Interviewer: The target is a serine hydrolase domain-containing protein from leotiomyceta: MHFLCLHGVGTNARILELQTVALRYGLGPGHTYDFVEGAVEHPMEPHISNLVSPGDTFHAYFEPASGHSMLRALQDLENLIEEADPPYDAVLGFSHGSTLVATMLLKPNRVYLPFKLAVFFSAGMAADHEALKDDHVKILHPKPGQKITIPTAHVYAANDEVSPGQGKLLEELCDSRSTYVSFHQLGHQIPGTGDKKDLAAALGAVRRAIEEAEEGISG

The starting design is a 92-residue minibinder: SSYAEKKLEKSKLPEKIKEKLLKLMKYVEEAVEEAEDNLYKVDLIQAHFSFDLSQLFAIWRAGKGGKEAEKIVNKKVDEMKEYLKEVEEEVK

Here is the predicted structure of the unmutated complex.
């Protein structure tokens, strides 16, 4: 599968590439990943200093709390997806990147998107689309029938202190028959080689979502 | 929570703004305690608060202080108070 990958606030594309090394190795060959960097400069997220290299800059996809900035980011993301050659098959988001992905996938009357799979790590919940038009970034209150219907994988911690409750709410907006979940106790992060059980569980959820998405393509 | 309080303490926010956010944190903690036996409502309250708080911290980290940040903080405080009333009514 060809993945579009969105990073967390105050990080960058290279940091997300490092955060996903163990996962990508475990998924094996046959997948490609495009790590897209946010256009808005932002101060470094604390607690990622072990992943930082000299010369790193840190980014977000939209200006904090600016609904108009987020609308521009959504439009730019849709344009990037439309222009992609080869087309993306899957989308992956971490935290802030997950908020942008989920907001795009849950947009009412959205344009057709090519994704057959979405993967959410330590997810931030989707924003309310009408509030964005009024220049407000607030959490989505979903309407009846507002769901993500493609296969999804969700990897998050019950003890996440950064975005508590958001991963669970996003999971509930997905079709339960095509939703694959992995829990861990690592807080707001992606499981790596330092925790083999949590990494194996995350791989299991992501692989099952990939298998369902690939079966749908061939069917 | 302890994480959010520590992050707020270390922030460069004006003391007036910090005081408002600490009061909001207390309201949220009380609402979570009252909703404890309804895990769905606990998740809703926590998600709304953490979503808004992350936006506020990102504003301040980006150096967007002053009256615009204060206006956004006041709006988010009011929205959360209104939301907590709606959650209470649904329990009853």
């Amino acid at each position: 599968m060809h993945f579009l990958c969105l990073h967390g606030v105050g990080t960058n594309a290279r940091i997300l590439e490092l955060q996903t090394v163990a996962l990508r190795y475990g998924l094996g060959p046959g997948h490609t990943y495009d790590f897209v960097e946010g256009a808005v400069e932002h101060p470094m997220e604390p607690h990622i200093s072990n992943l930082v290299s000299p010369g790193d800059t840190f980014h977000a996809y939209f200006e904090p709390a600016s609904g108009h900035s987020m609308l521009r980011a959504l439009q730019d993301l849709e344009n990037l997806i439309e222009e992609a050659d080869p087309p993306y098959d899957a989308v992956l988001g971490f935290s802030h990147g997950s908020t942008l992905v989920a907001t795009m996938l849950l947009k009412p009357n959205r344009v057709y998107l090519p994704f057959k799979l979405a993967v959410f790590f330590s997810a931030g919940m989707a924003a309310d689309h009408e509030a964005l038009k009024d220049d407000h970034v607030k959490i989505l209150h979903p309407k009846p029938g507002q769901k993500i219907t493609i296969p999804t994988a969700h990897v998050y911690a019950a003890n996440d202190e950064v975005s508590p409750g958001q991963g669970k709410l996003l999971e509930e907006l997905c079709d339960s028959r095509s939703t694959y979940v992995s829990f861990h106790q690592l807080g707001h992060q992606i499981p790596g080689t330092g925790d083999k059980k949590d990494l194996a569980a995350a791989l299991g959820a992501v692989r099952r979502a990939i298998e369902e998405a690939e079966e749908g393509i061939s069917g | 929570s302890s994480y959010a309080e520590k992050k707020l303490e270390k922030s460069k926010l004006p003391e007036k703004i910090k005081e408002k956010l600490l009061k909001l944190m207390k309201y949220v903690e009380e609402a979570v305690e009252e909703a404890e036996d309804n895990l769905y409502k606990v998740d809703l309250i926590q998600a709304h608060f953490s979503f808004d708080l992350s936006q506020l911290f990102a504003i301040w980290r980006a150096g967007k202080g002053g009256k615009e940040a204060e206006k956004i903080v006041n709006k988010k405080v009011d929205e959360m108070k209104e939301y907590l009333k709606e959650v209470e009514e649904e329990v009853k």

Designer: Every structure and binding outcome here is computed rather than measured.

Interviewer: The binder's Gln55, in helix 3, hydrogen-bonds to the backbone of target Ala65 and rests against target Val137. How does predicted affinity change with Gln55→Lys?

Designer: It falls sharply, so the starting design remains the incumbent. The variant cannot be placed reliably on the target. Lysine may be a poor substitute because it brings a charge where a neutral amide meets the backbone.

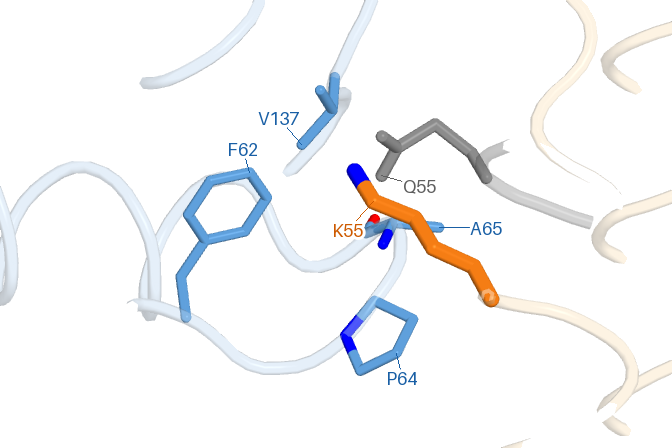
Gln55→Lys laid onto the earlier pose near target Pro64, Ala65 and Val137, with the old side chain gray, the new one orange and target residues blue. The close-ups each come from a single predicted structure, whose polar contacts are dashed; the text follows the consensus of the predictions, so the two can differ.

Interviewer: Next come Tyr40→Ser, Gln46→Glu and Phe51→His, all in helix 3. Tyr40 grazes target Leu169 and Glu172, Gln46 meets target Pro164, and Phe51 nestles among target Met125, Ala127, Val137, Lys138, Ile139 and Gln166. True or false: these mutations strengthen binding.

Designer: False; predicted binding gets far weaker, with no dependable pose. A polar histidine may suit that largely hydrophobic pocket poorly, but the three effects cannot be separated.

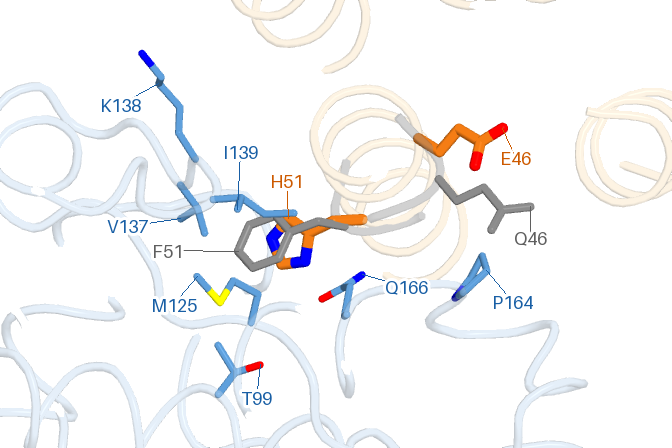
Phe51→His and Gln46→Glu, with target Met125, Val137, Ile139 and Pro164.

Interviewer: Binder Arg61, late in helix 3, lies against target His42 and Pro43. Could Arg61→Pro give a tighter hold?

Designer: No, the modelled hold stays similar, and the incumbent stays. Proline still touches target Pro43. Binder Lys64 loses its salt bridge to target Glu63 while binder Lys7 gains one to target Glu45, so the changes may offset each other.

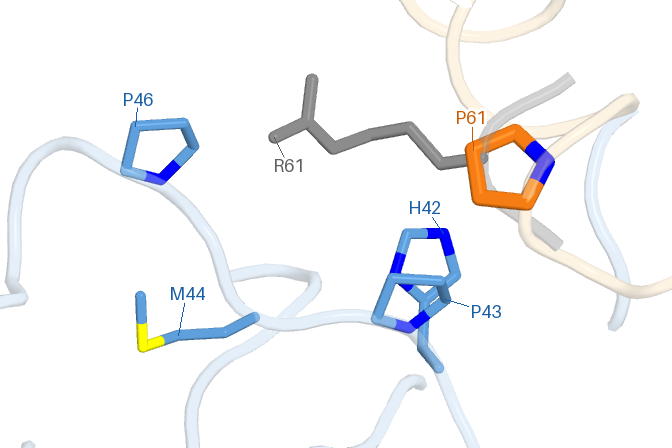
Arg61→Pro beside target His42 and Pro43.

Interviewer: Binder Tyr27, in helix 2, has no lasting contact with the target. In helix 3, Asp43 touches target Lys168 and Phe51 occupies the pocket. Is the variant with Tyr27→Trp, Asp43→Ser and Phe51→Trp predicted to bind more strongly?

Designer: Yes, it is predicted to bind far more strongly, and it becomes the incumbent. Trp27 stays off the interface, and Ser43 still meets target Lys168. Trp51 keeps most of the pocket contacts, reaches target Thr99 and Ala126, and hydrogen-bonds to the backbone of target Val137. Its indole offers a broader surface and an NH donor, a plausible explanation, though this step alone cannot assign credit.

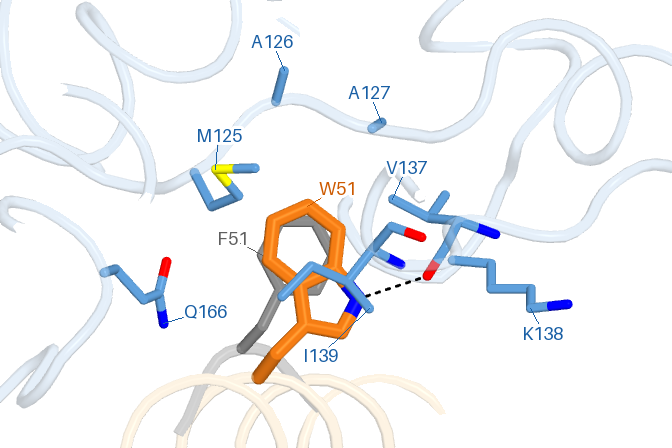
Phe51→Trp among target Met125, Ala126, Val137 and Ile139.

Interviewer: Binder Tyr3, in helix 1, touches target His47, Glu161 and Val162, and its backbone hydrogen-bonds to that glutamate. Ser43 meets target Lys168, and Ala62, in helix 3, brushes target Ala65. Describe the change in predicted affinity from Tyr3→Leu, Ser43→Thr and Ala62→Gly.

Designer: It falls steeply, and the binder shifts position. Leu3 only grazes target Glu161, Thr43 moves to target Gly165 and Leu169, and Gly62 skims target Pro43. Binder Ala47 loses its backbone hydrogen bond to target Pro164, suggesting that helix 3 sits less well, though no single mutation can be blamed.

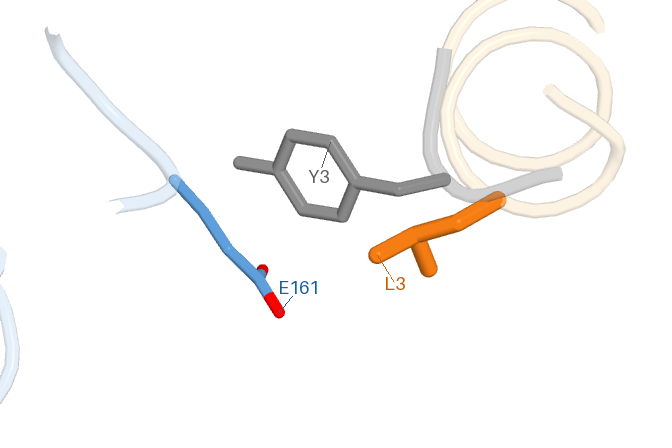
Tyr3→Leu near target Glu161, with the old binder laid onto the new pose.

Interviewer: In the incumbent, Ala47 makes that backbone bond and lies against target Gly165, Gln166 and Leu169. True or false: Ala47→Glu strengthens binding.

Designer: False; binding is expected to be much weaker, and no convincing bound arrangement emerges. With the two backbones so close, there is probably little room for a longer, charged side chain.

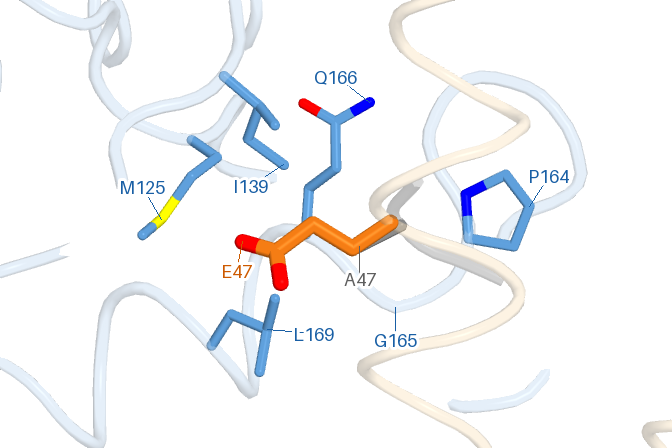
Ala47→Glu laid onto the earlier pose, with target Pro164, Gly165, Gln166 and Leu169.

Interviewer: Binder Trp51 spans the pocket and bonds to the backbone of target Val137. Could Trp51→Gln tighten the hold?

Designer: No, the predicted hold is looser. Gln51 touches only target Ile139, hydrogen-bonding to its backbone, and binder Ser50 loses its bond to target Pro164. The new polar contact apparently cannot replace the ring's broad packing.

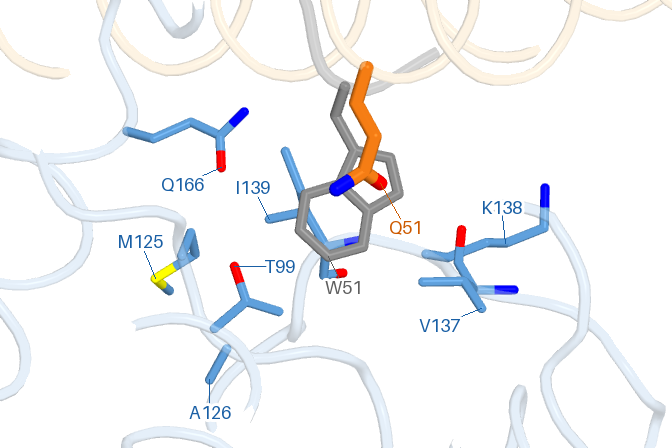
Trp51→Gln among target Met125, Val137 and Ile139.

Interviewer: Ser1, at the binder's N-terminus, lightly brushes target Glu161. Is the Ser1→Asn variant predicted to bind more strongly?

Designer: No, it appears comparable and is not kept. Asn1 rests against target Glu161 and hydrogen-bonds to its backbone, but a bond at a presumably mobile chain end may be worth little.

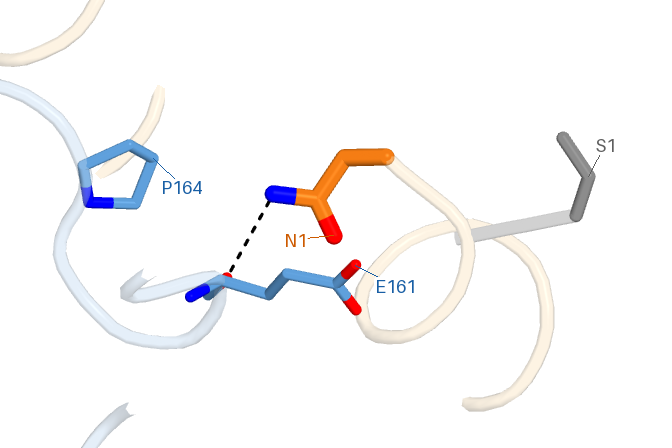
Ser1→Asn near target Glu161 and Pro164, with the old binder laid onto the new pose.

Interviewer: Back to binder Tyr3, which touches target His47, Glu161 and Val162. What does Tyr3→Ile alone do to predicted affinity?

Designer: It holds steady, so the incumbent is unchanged. Ile3 keeps the packing and backbone hydrogen bond with target Glu161 while giving up the other contacts. That suggests the aromatic ring is dispensable.

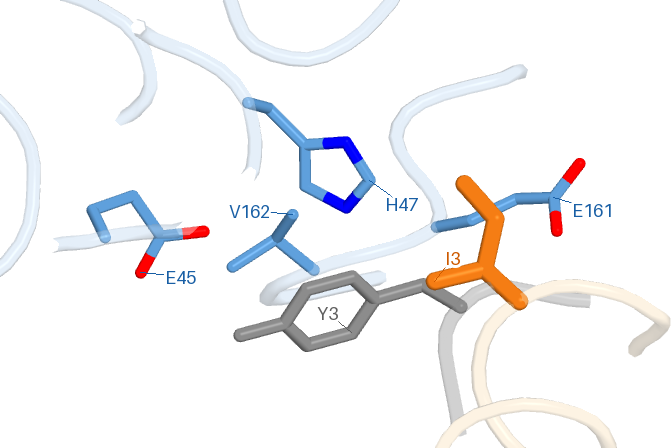
Tyr3→Ile with target Glu45, His47, Glu161 and Val162.

Interviewer: Binder Trp51 reaches target Thr99 and Ala126 as well as bonding to target Val137. True or false: returning to phenylalanine, with Trp51→Phe, strengthens binding.

Designer: False; computed binding gets far weaker. Phe51 remains in the pocket but loses both that reach and the hydrogen bond. Because binder Trp27 and Ser43 are still present, this isolates position 51 and supports tryptophan as a major source of the earlier gain.

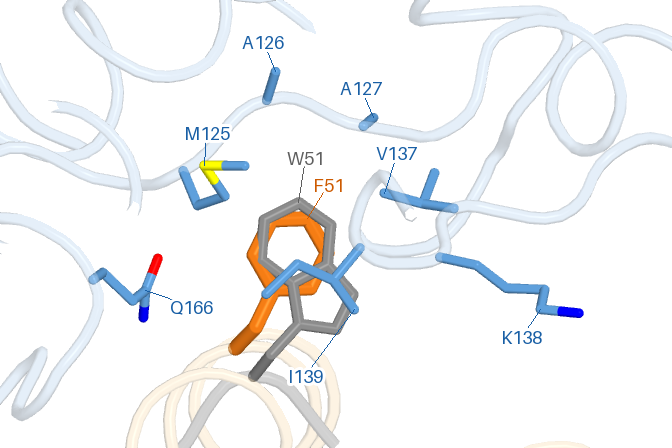
Trp51→Phe among target Met125, Ala126, Ala127 and Val137.

Interviewer: Suppose that pocket mutation, Trp51→Phe, comes with Glu88→Leu in helix 4 and Lys92→Arg at the C-terminus, where neither old residue has a regular partner on the target. Could they give a tighter hold?

Designer: No, the modelled hold is much looser. Leu88 and Arg92 do not engage the target either, and Phe51 again lacks the hydrogen bond. Losing tryptophan is the likely cause, despite a new salt bridge between binder Arg61 and target Glu45.

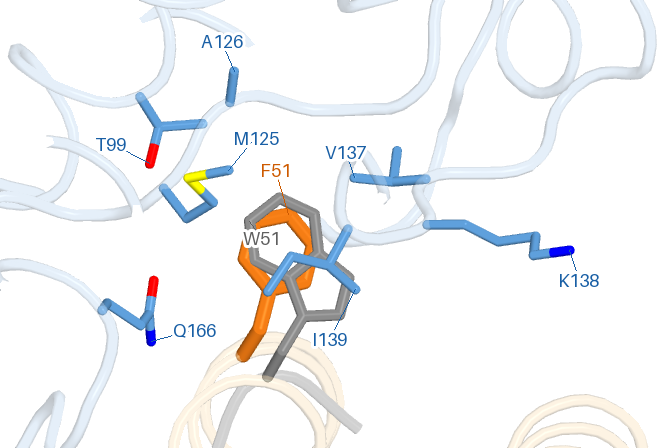
Trp51→Phe with target Thr99, Met125, Val137 and Ile139.

Interviewer: In this incumbent, Gln55 bonds to the backbone of target Pro64 and still leans on target Val137. Is the Gln55→Lys variant predicted to bind more strongly here?

Designer: No, the prediction is for far weaker binding, again without a trustworthy pose. The same result in both backgrounds suggests that this spot accommodates a neutral amide much better than a long, positive side chain.

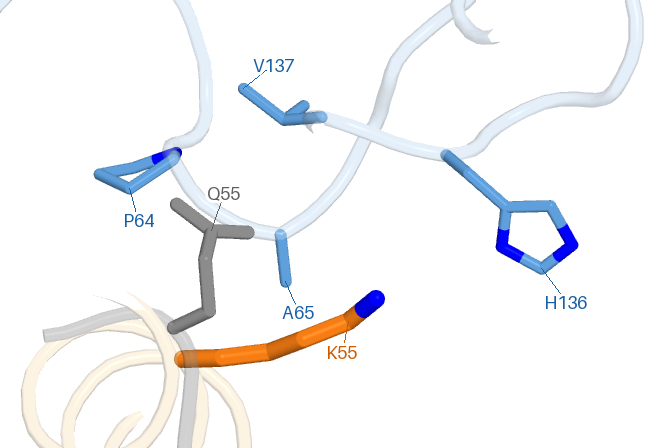
Gln55→Lys laid onto the earlier pose near target Pro64, Ala65, His136 and Val137.

Interviewer: Binder Ser50, in helix 3, touches target Ser163 and hydrogen-bonds to target Gln166 and the backbone of target Pro164. Gln55 bonds to target Pro64, while Arg61 meets target Pro43 and forms a salt bridge with target Glu63. Describe the effect of Ser50→Arg, Gln55→His and Arg61→Gln.

Designer: Predicted affinity drops heavily, and the binder's placement is too uncertain to read contacts from. Arginine may crowd the serine's close-fitting site, but the other two mutations could also disrupt polar contacts.

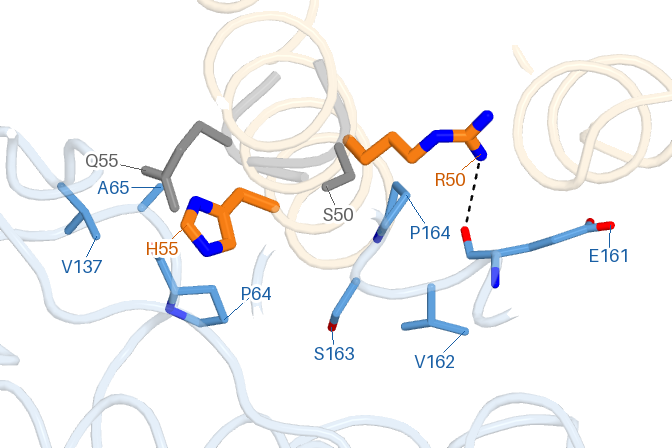
Ser50→Arg and Gln55→His, with target Pro64, Val137, Ser163 and Pro164.

Interviewer: Binder Ala58, in helix 3, sits against target Pro64 and Ala65. True or false: Ala58→Gly strengthens binding.

Designer: False; predicted binding is essentially unchanged, and alanine stays. Gly58 only skims the same residues, so the methyl group seems to contribute little.

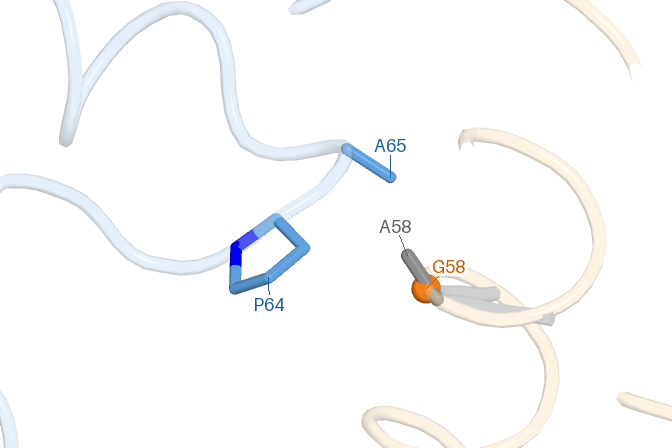
Ala58→Gly beside target Pro64 and Ala65.

Interviewer: Binder Tyr83, in helix 4, has no persistent target contact in the incumbent. Could Tyr83→Arg give a tighter hold?

Designer: Yes, the predicted hold is tighter, and this becomes the incumbent. Arg83 merely brushes target His141. Elsewhere, binder Trp51 picks up target Gln166 and binder Tyr3 loses target His47. These small changes do not clearly explain the gain.

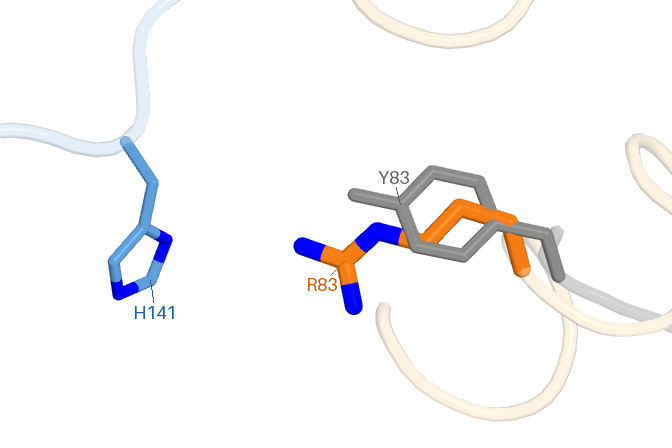
Tyr83→Arg near target His141.

Interviewer: Now Ser50 bonds to target Pro164 and Gln166, Trp51 fills the pocket, and Arg61 touches target Pro43. Is the variant with Ser50→Ala, Trp51→Tyr and Arg61→Glu predicted to bind more strongly?

Designer: No, it is expected to bind much more weakly. Ala50 touches target Pro164 without the serine's hydrogen bonds, and Glu61 loses hold of the target. Tyr51 bonds to the backbone of target Met125 instead of Val137 and misses target Thr99, Ala126 and Ala127. Any of these losses could contribute.

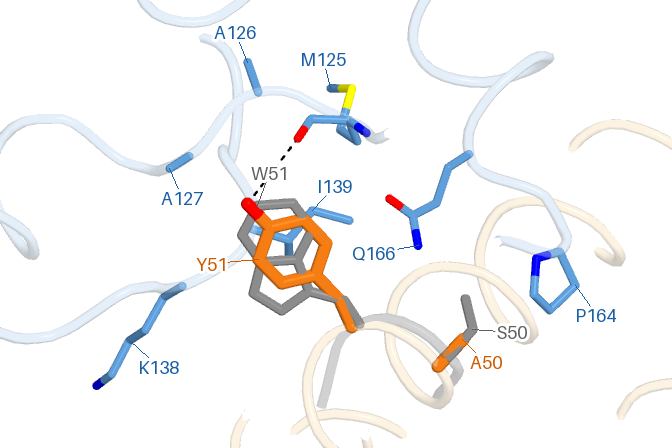
Trp51→Tyr and Ser50→Ala, with target Met125, Ile139, Pro164 and Gln166.

Interviewer: Binder Ser43 meets target Gly165 and Lys168, Gln46 rests on target Pro164, and Trp51 has its pocket. How does predicted affinity respond to Ser43→Asp, Gln46→Glu and Trp51→Leu?

Designer: It falls a long way, and the binder settles differently. Asp43 meets target Gly165 and Leu169, Glu46 stays on target Pro164, and Leu51 reaches only target Lys138 and Ile139. The emptier pocket probably matters, though the added negative charges may too.

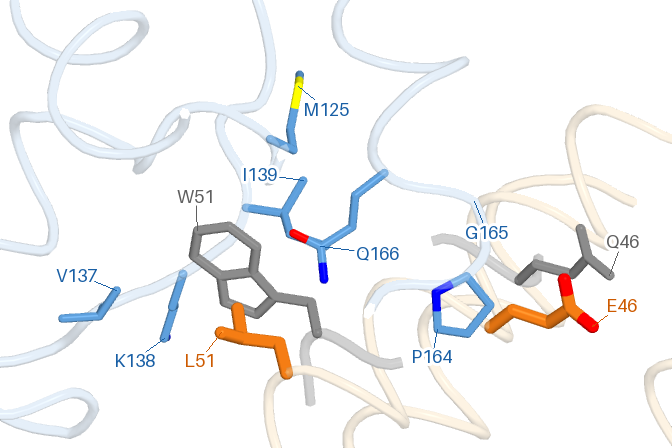
Trp51→Leu and Gln46→Glu, with target Lys138, Ile139 and Pro164.

Interviewer: True or false: Trp51→Val, replacing the ring that lines the pocket and bonds to target Val137, strengthens binding.

Designer: False; modelled binding gets weaker. Val51 touches only target Met125 and Ile139, and binder Ser50 loses its bond to target Pro164. Losing the indole's fit is the likely cost. Still, valine and glutamine lose less against their incumbents than phenylalanine does, an order that neither size nor the contacts explain.

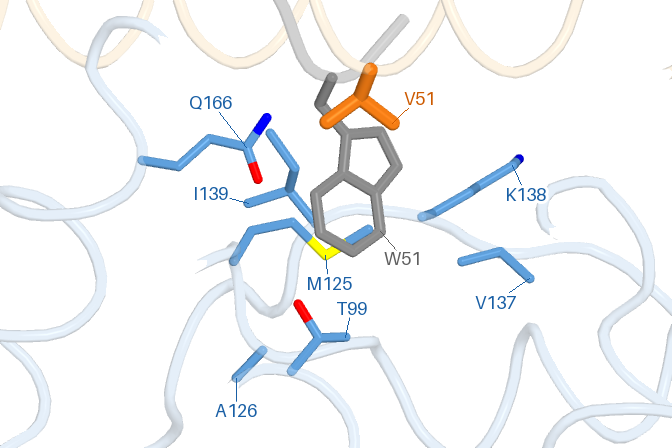
Trp51→Val among target Met125, Val137 and Ile139.

Interviewer: Which design comes out best overall?

Designer: The one carrying Tyr27→Trp, Asp43→Ser, Phe51→Trp and Tyr83→Arg. It is predicted to bind far more strongly than the start, with a confidently modelled interface.

Its sequence is: SSYAEKKLEKSKLPEKIKEKLLKLMKWVEEAVEEAEDNLYKVSLIQAHFSWDLSQLFAIWRAGKGGKEAEKIVNKKVDEMKERLKEVEEEVK

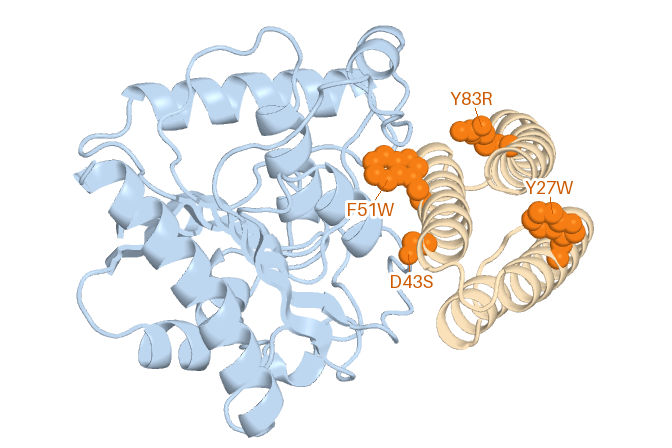
The whole final complex, with the target pale blue, the binder pale orange and the side chains that differ from the start as orange spheres.

Interviewer: What does this target want from a binder?

Designer: The predictions favor an interface carried by binder helix 3, with tryptophan at position 51. Its ring fills the pocket around target Met125 and Ile139 and hydrogen-bonds to the backbone of target Val137. Every variant replacing it fares worse, even with another aromatic residue.

Along the target's stretch from Ser163 to Leu169, they favor small binder residues: alanine at 47, which lets the backbones meet, and probably a hydrogen-bonding serine at 50, though that position changes only alongside others. Neutral Gln55 on the binder suits the backbone around target Pro64. Binder Arg83 also helps, for unclear reasons, while the separate value of binder Trp27 and Ser43 is unknown.

Binder positions 1, 3, 58 and 61 each tolerate a substitution without benefit. The things to avoid are losing the tryptophan and putting long, charged side chains where the helix lies close to the target, most clearly glutamate at 47 and lysine at 55.